The target was a DUF3253 domain-containing protein from Ruficoccus.

Target sequence: MDEAKMRRVIFGVTRERGESGTACPSDAARKISPYKWRALMPQIIGAARRMAADGEIVMVQNGQPVDPATAKGAFRLRLPPGKF

Starting antibody Fv (chains H: and L:, each numbered sequentially; target residues carry no prefix): VH: DVQLQESGPSLVKPSQTLSLTCSVTGDSISIRAWSWIRKFPGNRLEYMGYVNFDGDKYYNPSLKSRISITRDTSKNQYYLDLNSVTTEDTATYYCANFGFNYWGQGTLVTVSA VL: DIVLTQSPATLSVTPGNSVSLSCRASQSVRYYLHWYQQKSHESPRLLIKYVSIRESGIPSRFRGRGRGTRFRLSINSVETEDFGMYFCQQYYSGPVTFGGGTKLEIK

Computed backbone of the complex, before any changes:
């Protein structure tokens, strides 16, 4: 799937949650394919990690930023505070 | 292997517009957000603003009426325009991505009569 | 705007010794505090993001700690390549701001 499209959808669902909210990566996958979103999850998670590595979104676990390269388990996404 | 390079004049006269180009290679500018930062004499860094991949922009309030950041995705370039410059705008100007992991080499712009 | 105050302004150290650099914020930035190195005639280099997360390729002798308003960057066993300027930066609230820097120089 196209990297640019994944990034735009990920950013879009994250932005819809506002400055203080968070989104799940599955929100982006469901927006792309409501029926087959689970199959998209590896690609979407990969794109989210790359966006977080570029500082365009923040990967969080338990309310804290985590390392997009090494963090394990479920994570949420938020806008970088103060850069919007 | 994303690379950034600033280009533009090294000398600008007061009251004119400072115009810089950042040329990006190794990836499309349309998929990322891009920033301008400057460093004054005396090592003070100032964040100037960004342009997002969907066209949204943010400008530091200290510059808001003088600054414009634009892009041309067909050339894979983005631009800084700073209007009505004074000698206090003398600085090294950097382009960088939004997260500041990739920086250009910087270009010194001197504002002098 | 959030003011970041770095201390000391200059820190002289013999290679092999360890140092700690301070950054204090005028109000809480929670975990949104980053550290950069800039050597003479080079661009800034991202070292540490979100207080304590090293950027890829950064040696483990660089370590960050803190939360809220008080932050430190530690360099264990300083090497000659480490001399230069160090800046903290926040992007939690208002415009992005940088500290005034600490110059790390050879003693």
């Amino acid at each position: 799937m196209d990297e640019a499209k994944m990034r735009r959808v990920i950013f879009g669902v994250t932005r819809e949650r506002g400055e203080s909210g968070t989104a799940c990566p599955s929100d982006a996958a469901r927006k792309i394919s409501p029926y087959k979103w689970r199959a998209l999850m590896p690609q979407i998670i990969g794109a989210a990690r790359r966006m977080a590595a570029d500082g365009e979104i923040v990967m969080v676990q338990n309310g804290q930023p985590v390392d997009p390269a090494t963090a394990k388990g479920a994570f949420r996404l938020r806008l970088p505070p103060g850069k919007f | 292997d994303v690379q950034l390079q600033e280009s533009g004049p090294s000398l600008v006269k007061p009251s004119q517009t400072l115009s810089l180009t950042c040329s990006v290679t190794g990836d499309s500018i349309s998929i990322r957000a891009w920033s301008w930062i400057r460093k004054f004499p005396g090592n003070r860094l100032e964040y100037m603003g960004y342009v997002n991949f969907d066209g949204d922009k943010y400008y530091n309030p200290s510059l808001k009426s003088r600054i414009s950041i634009t892009r041309d995705t067909s050339k894979n370039q983005y631009y800084l325009d700073l209007n009505s410059v004074t000698t206090e705008d003398t600085a090294t100007y950097y382009c960088a991505n939004f997260g500041f992991n990739y920086w250009g080499q910087g270009t010194l712009v001197t504002v002098s009569a | 705007d959030i003011v970041l105050t770095q201390s000391p302004a200059t820190l002289s150290v013999t290679p092999g010794n360890s140092v700690s650099l301070s950054c204090r914020a005028s109000q809480s930035v929670r975990y949104y505090l980053h550290w950069y190195q800039q050597k003479s005639h080079e661009s800034p280099r991202l070292l540490i993001k979100y207080v304590s997360i090293r950027e890829s390729g950064i040696p483990s002798r660089f370590r960050g700690r803190g939360r809220g308003t008080r932050f430190r960057l530690s360099i264990n066993s300083v090497e000659t390549e480490d001399f230069g300027m160090y800046f903290c930066q926040q992007y939690y609230s208002g415009p992005v701001t940088f500290g005034g820097g600490t110059k790390l120089e050879i003693k």

All structures and outcomes below came from prediction, not from laboratory measurement.

## Candidate 1: H:32, L:92, L:93

The replacements were R to G at position H:32, Y to E at L:92 and S to R at L:93. In CDR-H1, H:R32 had formed a salt bridge with D54 near the like-charged R7; in CDR-L3, L:Y92 had rested on P81 and L:S93 had grazed G82. Predicted affinity fell sharply. No reliable binding arrangement emerged, so neither new contacts nor individual blame could be assigned.

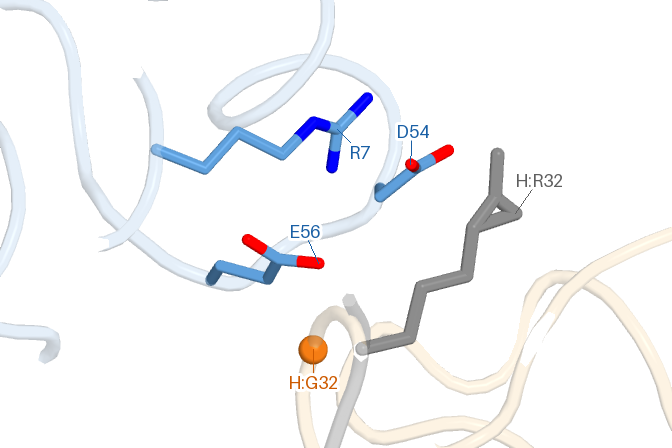
R to G at H:32 near R7, D54 and E56, with the old side chain gray, the new orange and target residues blue. Here and below, any dashes link polar atoms that lie close in one sampled model; a bond that most other predictions lack is treated as absent in the text.

## Candidate 2: L:94

G to R at position L:94 replaced a CDR-L3 residue that had only brushed G82. Predicted affinity rose. The arginine formed a salt bridge with E19, lay against G82 and hydrogen-bonded to the F84 backbone, its length and charge probably reaching partners unavailable to glycine. This became the parent sequence.

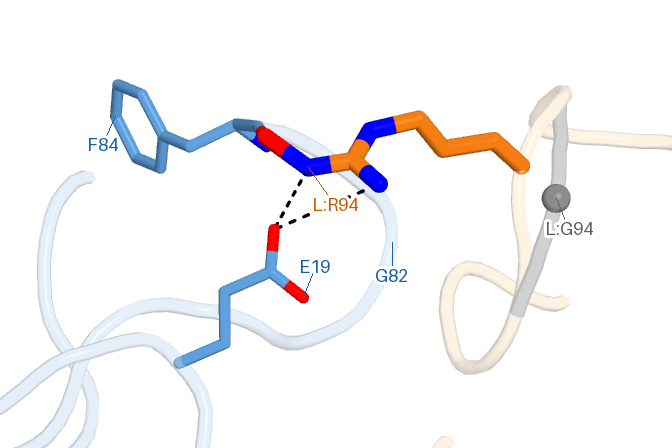
G to R at L:94, with E19, G82 and F84.

## Candidate 3: H:31, L:94, L:96

I to V at position H:31 accompanied R to G at L:94 and V to P at L:96. H:I31 had touched A4, L:V96 had touched K83, and L:R94 had engaged E19, G82 and F84. The calculation disfavored the combination. H:V31 kept A4 and added a backbone hydrogen bond to R7, but both light-chain positions lost contact. Removing the useful arginine probably contributed.

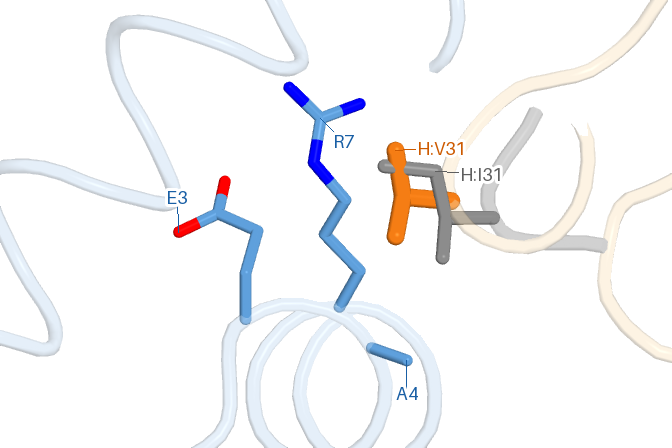
I to V at H:31, with E3, A4 and R7.

## Candidate 4: H:31

I to L at position H:31 reshaped the side chain resting on helical A4. Predicted affinity held steady. Leucine touched E3 and A4 and made a backbone hydrogen bond to R7, while H:F98 left P80. Either aliphatic shape seemed acceptable, and the parent sequence stayed.

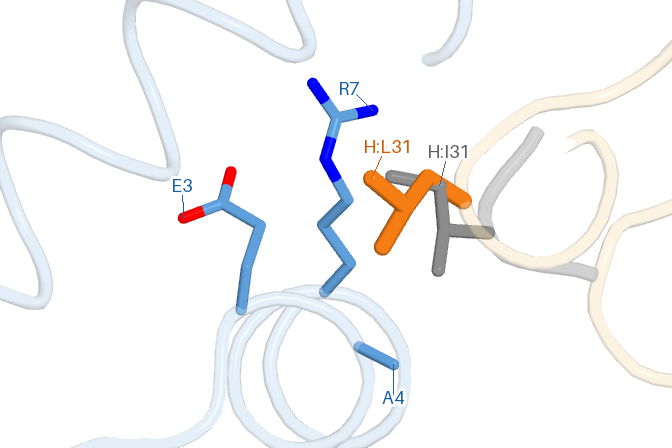
I to L at H:31, with E3, A4 and R7.

## Candidate 5: H:56, H:101, H:102

This candidate combined D to G at position H:56, N to Y at H:101 and Y to F at H:102. H:D56 had paired with R15; in CDR-H3, H:N101 had hydrogen-bonded to the A53 backbone and H:Y102 had skimmed D54. The calculation was indifferent. H:Y101 covered A53 through G55 and H:F102 met D54, perhaps offsetting the lost R15 salt bridge and a lost backbone bond between H:G99 and D54.

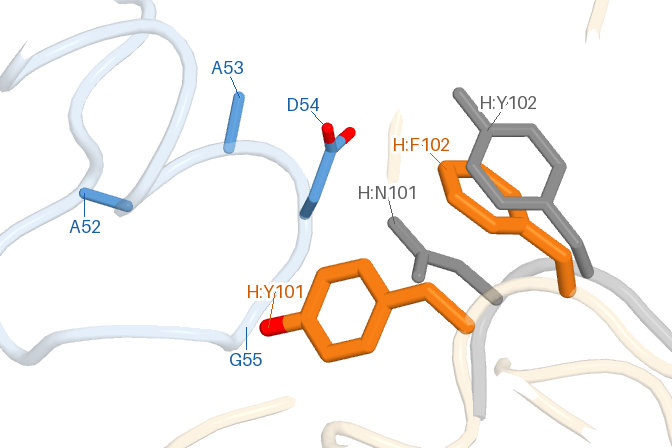
N to Y at H:101 and Y to F at H:102, with A53, D54 and G55.

## Candidate 6: H:52, L:30, L:92

N to Y at position H:52 came with R to H at L:30 and Y to F at L:92. H:N52 had lightly touched F11, R15 and F84; L:R30 had hydrogen-bonded to the G63 backbone near R78; L:Y92 had leaned on P81. There was no appreciable predicted change. H:Y52 met F11 and F84, L:H30 disengaged, and L:F92 kept P81, suggesting that this contact needed no hydroxyl.

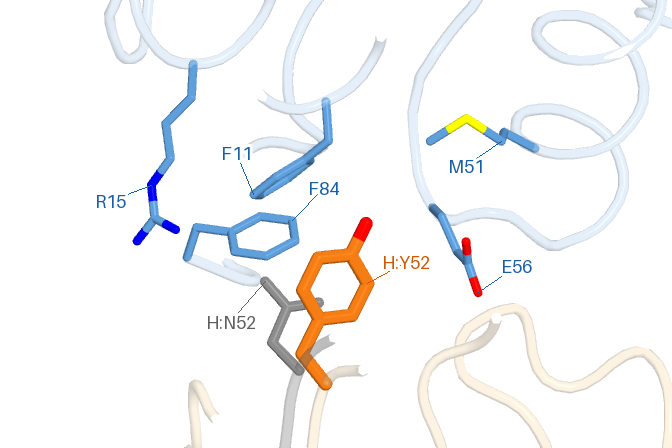
N to Y at H:52, with F11, R15 and F84.

## Candidate 7: H:56

D to I at position H:56 removed a CDR-H2 carboxylate that had paired with R15. Predicted affinity stayed level. Isoleucine lay against R15 instead. The salt bridge appeared dispensable, possibly because H:D54 also offered R15 a negative charge.

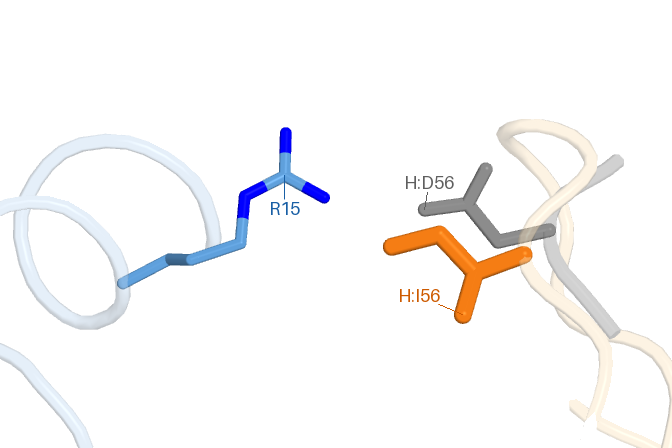
D to I at H:56, with R15.

## Candidate 8: H:102, L:32, L:50

The replacements were Y to D at position H:102, Y to I at L:32 and Y to W at L:50. H:Y102 had grazed D54, while both light-chain tyrosines had covered V58 and P65, with L:Y32 also reaching P81. A large predicted loss followed. L:W50 preserved its contacts, but L:I32 kept only P81, H:D102 touched nothing consistently, and L:R94 lost E19. Poorer coverage of the hydrophobic patch was one plausible cause, though no replacement was isolated.

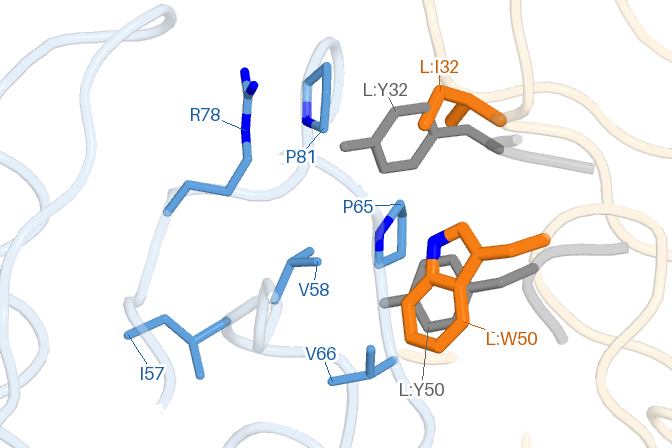
Y to W at L:50 and Y to I at L:32, with V58, P65 and P81.

## Candidate 9: H:99, H:100, H:102

CDR-H3 received G to R at position H:99, F to Y at H:100 and Y to V at H:102. H:G99 had shared a backbone hydrogen bond with D54, while H:F100 and H:Y102 had brushed K83 and D54, respectively. The calculation strongly disfavored them. H:R99 spread over A53 through G55 and took over H:N101's bond to A53; H:Y100 met K83 and H:V102 disengaged. Arginine may have crowded a close backbone approach.

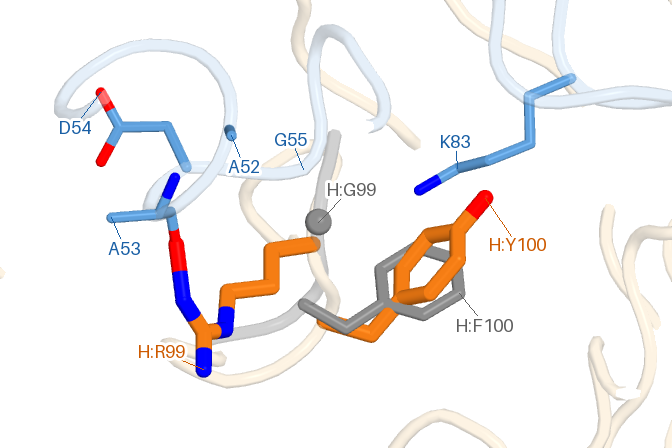
G to R at H:99 and F to Y at H:100, with A53, D54, G55 and K83.

## Candidate 10: L:91

Y to A at position L:91 removed a CDR-L3 ring that had contacted P80, P81 and K83. The result was a predicted gain. Both L:A91 and L:Y92 now made backbone-to-backbone hydrogen bonds with G82, suggesting that the ring had kept the target's C-terminal loop from settling closer. This became the parent sequence.

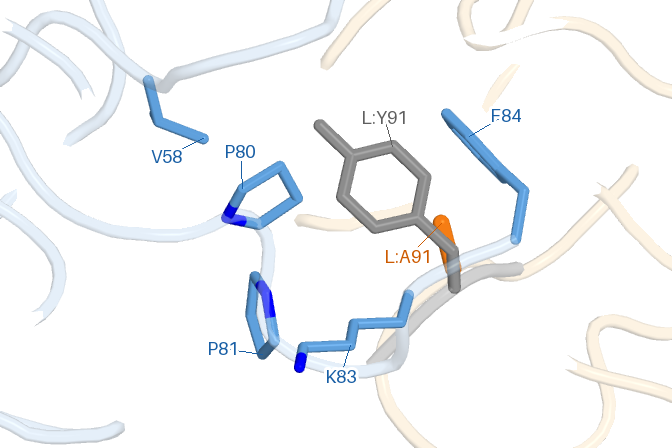
Y to A at L:91, with P80, P81 and K83.

## Candidate 11: H:99

G to V at position H:99 added a branched side chain where the backbone had bonded to D54. Predicted affinity fell steeply. Valine touched D54 and G55, but that bond vanished, as did H:N101's bond to A53. Since candidate 5 had lost the D54 bond without penalty, crowding or backbone strain seemed the likelier cause.

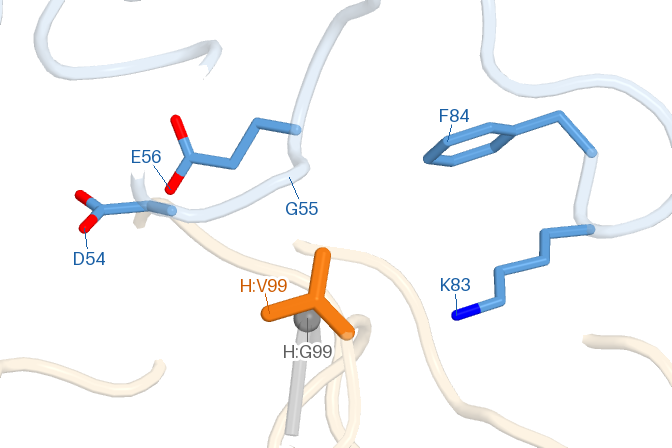
G to V at H:99, with D54, G55 and E56.

## Candidate 12: H:99, L:91, L:96

G to N at position H:99 joined A to R at L:91 and V to I at L:96. The old residues had made backbone bonds with D54 and G82 and contact with K83, respectively. The predicted loss was large. H:N99 bonded to the A53 backbone, L:R91 retained G82, L:I96 disengaged, and H:Y50 and H:F98 left F84. The result fitted a need for glycine at H:99, although the other replacements may have contributed.

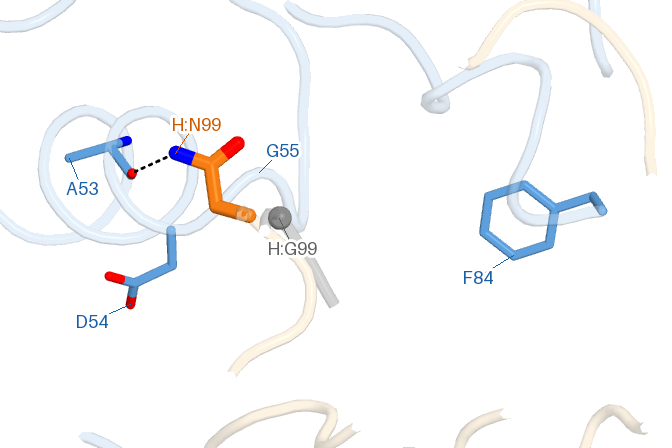
G to N at H:99, with A53, D54 and G55.

## Candidate 13: H:33, L:31, L:49

This candidate carried A to R at position H:33, Y to N at L:31 and K to Y at framework position L:49. H:A33's backbone had bonded to E56, L:Y31 had engaged Q64 and P65, and L:K49 had skimmed A53 and P68. Predicted affinity fell. H:R33 added an E56 salt bridge and F11 contact, L:N31 still reached Q64 and P65, and L:Y49 met P68. However, H:D54 lost R15, H:F98 lost F84 and H:G99 lost its D54 bond, so the added bulk may have displaced neighbors.

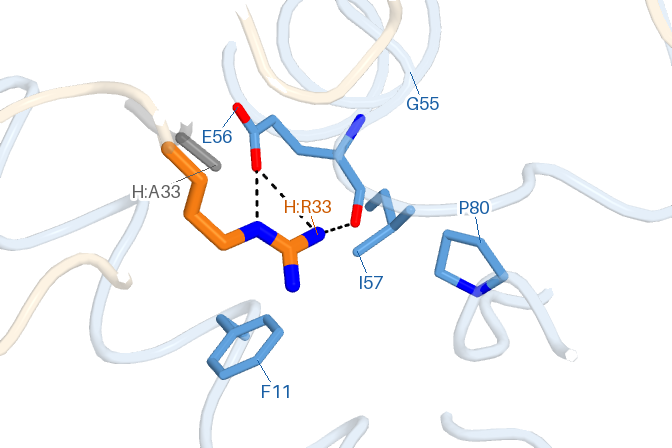
A to R at H:33, with F11 and E56.

## Candidate 14: H:32, H:33, H:100

R to K at position H:32 came with A to G at H:33 and F to L at H:100. H:R32 had paired with D54 near R7, H:A33 had bonded to E56, and H:F100 had lacked a stable contact. The calculation favored this set, which became the parent sequence. H:K32 kept the salt bridge and nestled against R7 and D54, H:G33 kept its backbone bond, and H:L100 remained out of contact. H:N97 gained a bond to the D54 backbone, and H:Y47 and L:R94 met K83. Smaller residues may have eased the fit, but their contributions were inseparable.

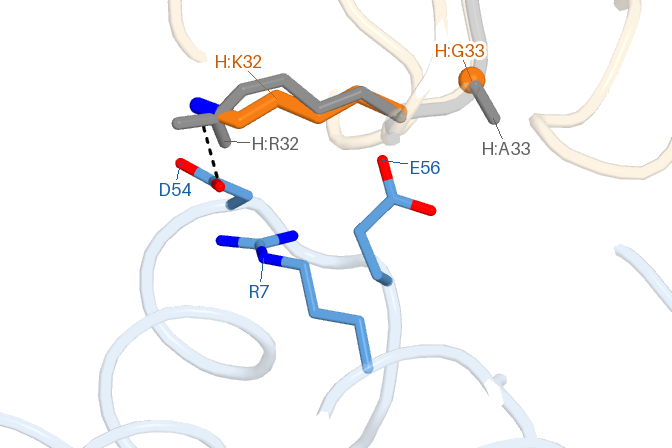
R to K at H:32 and A to G at H:33, with R7, D54 and E56.

## Candidate 15: H:54, H:101, L:32

The replacements were D to N at position H:54, N to L at H:101 and Y to F at L:32. The old residues had engaged R15, the A53 backbone and the V58/P65/P81 patch, respectively. Predicted affinity was essentially unchanged. H:N54 and H:L101 made only glancing contacts, but H:D56 paired with R15, perhaps compensating. L:F32 covered the whole patch, suggesting that the ring mattered more than its hydroxyl.

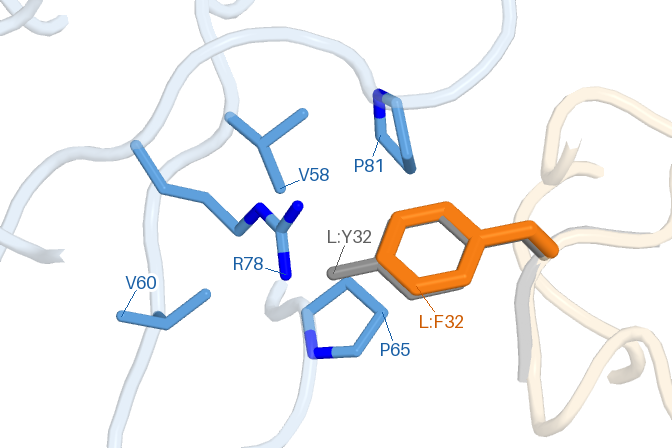
Y to F at L:32, with V58, P65 and P81.

## Candidate 16: L:31

Y to H at position L:31 altered a CDR-L1 ring lying against Q64 and P65. The prediction was neutral. Histidine kept both contacts and hydrogen-bonded to Q64, apparently an equivalent fit. The parent sequence stayed.

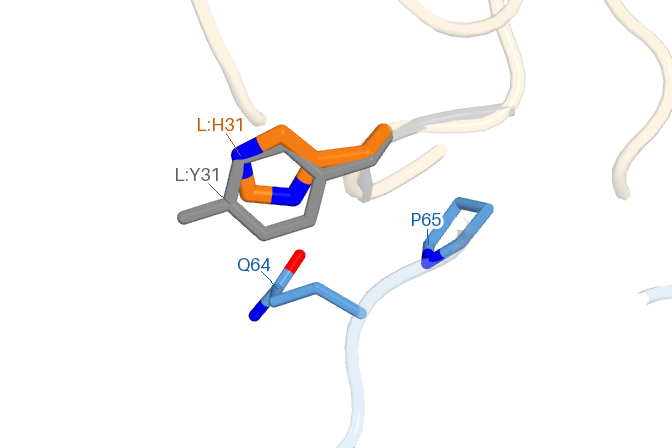
Y to H at L:31, with Q64 and P65.

## What the predictions favored

Candidate 14 was best overall, with a large predicted gain over the start. It carried H:K32, H:G33, H:L100, L:A91 and L:R94.

Final sequence: VH: DVQLQESGPSLVKPSQTLSLTCSVTGDSISIKGWSWIRKFPGNRLEYMGYVNFDGDKYYNPSLKSRISITRDTSKNQYYLDLNSVTTEDTATYYCANFGLNYWGQGTLVTVSA VL: DIVLTQSPATLSVTPGNSVSLSCRASQSVRYYLHWYQQKSHESPRLLIKYVSIRESGIPSRFRGRGRGTRFRLSINSVETEDFGMYFCQQAYSRPVTFGGGTKLEIK

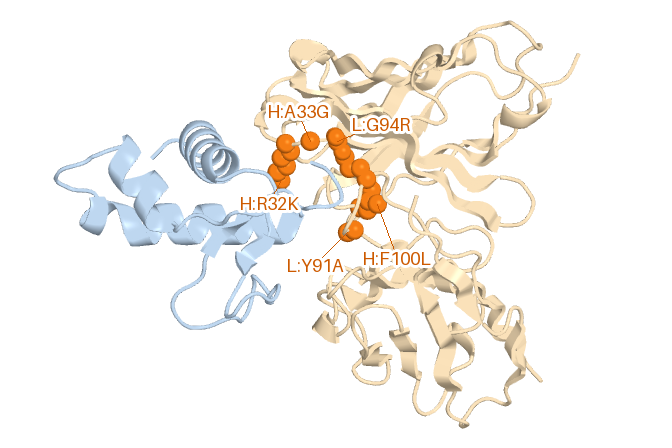
The final complex, with target pale blue, binder pale orange and changed side chains as orange spheres.

The predictions favored close backbone approaches: glycine at H:99 beside D54, a small residue at H:33 beside E56, and alanine at L:91 beside G82. They also favored arginine at L:94, which ended up along G82 through F84, although its E19 salt bridge did not persist.

The best design kept a positive charge at H:32 for D54, an acidic CDR-H2 partner for R15, and aromatic rings at H:53 for F11, H:98 for K83 and F84, and L:32, L:50 and L:92 for the V58/P65/P81 patch. H:31, H:56 and L:31 tolerated alternatives.

The clearest thing to avoid was a side chain at H:99. Arginine at H:33 and loss of the L:32 ring were also suspect, though tested only in combinations. Added contacts did not guarantee a predicted gain when they came with added bulk.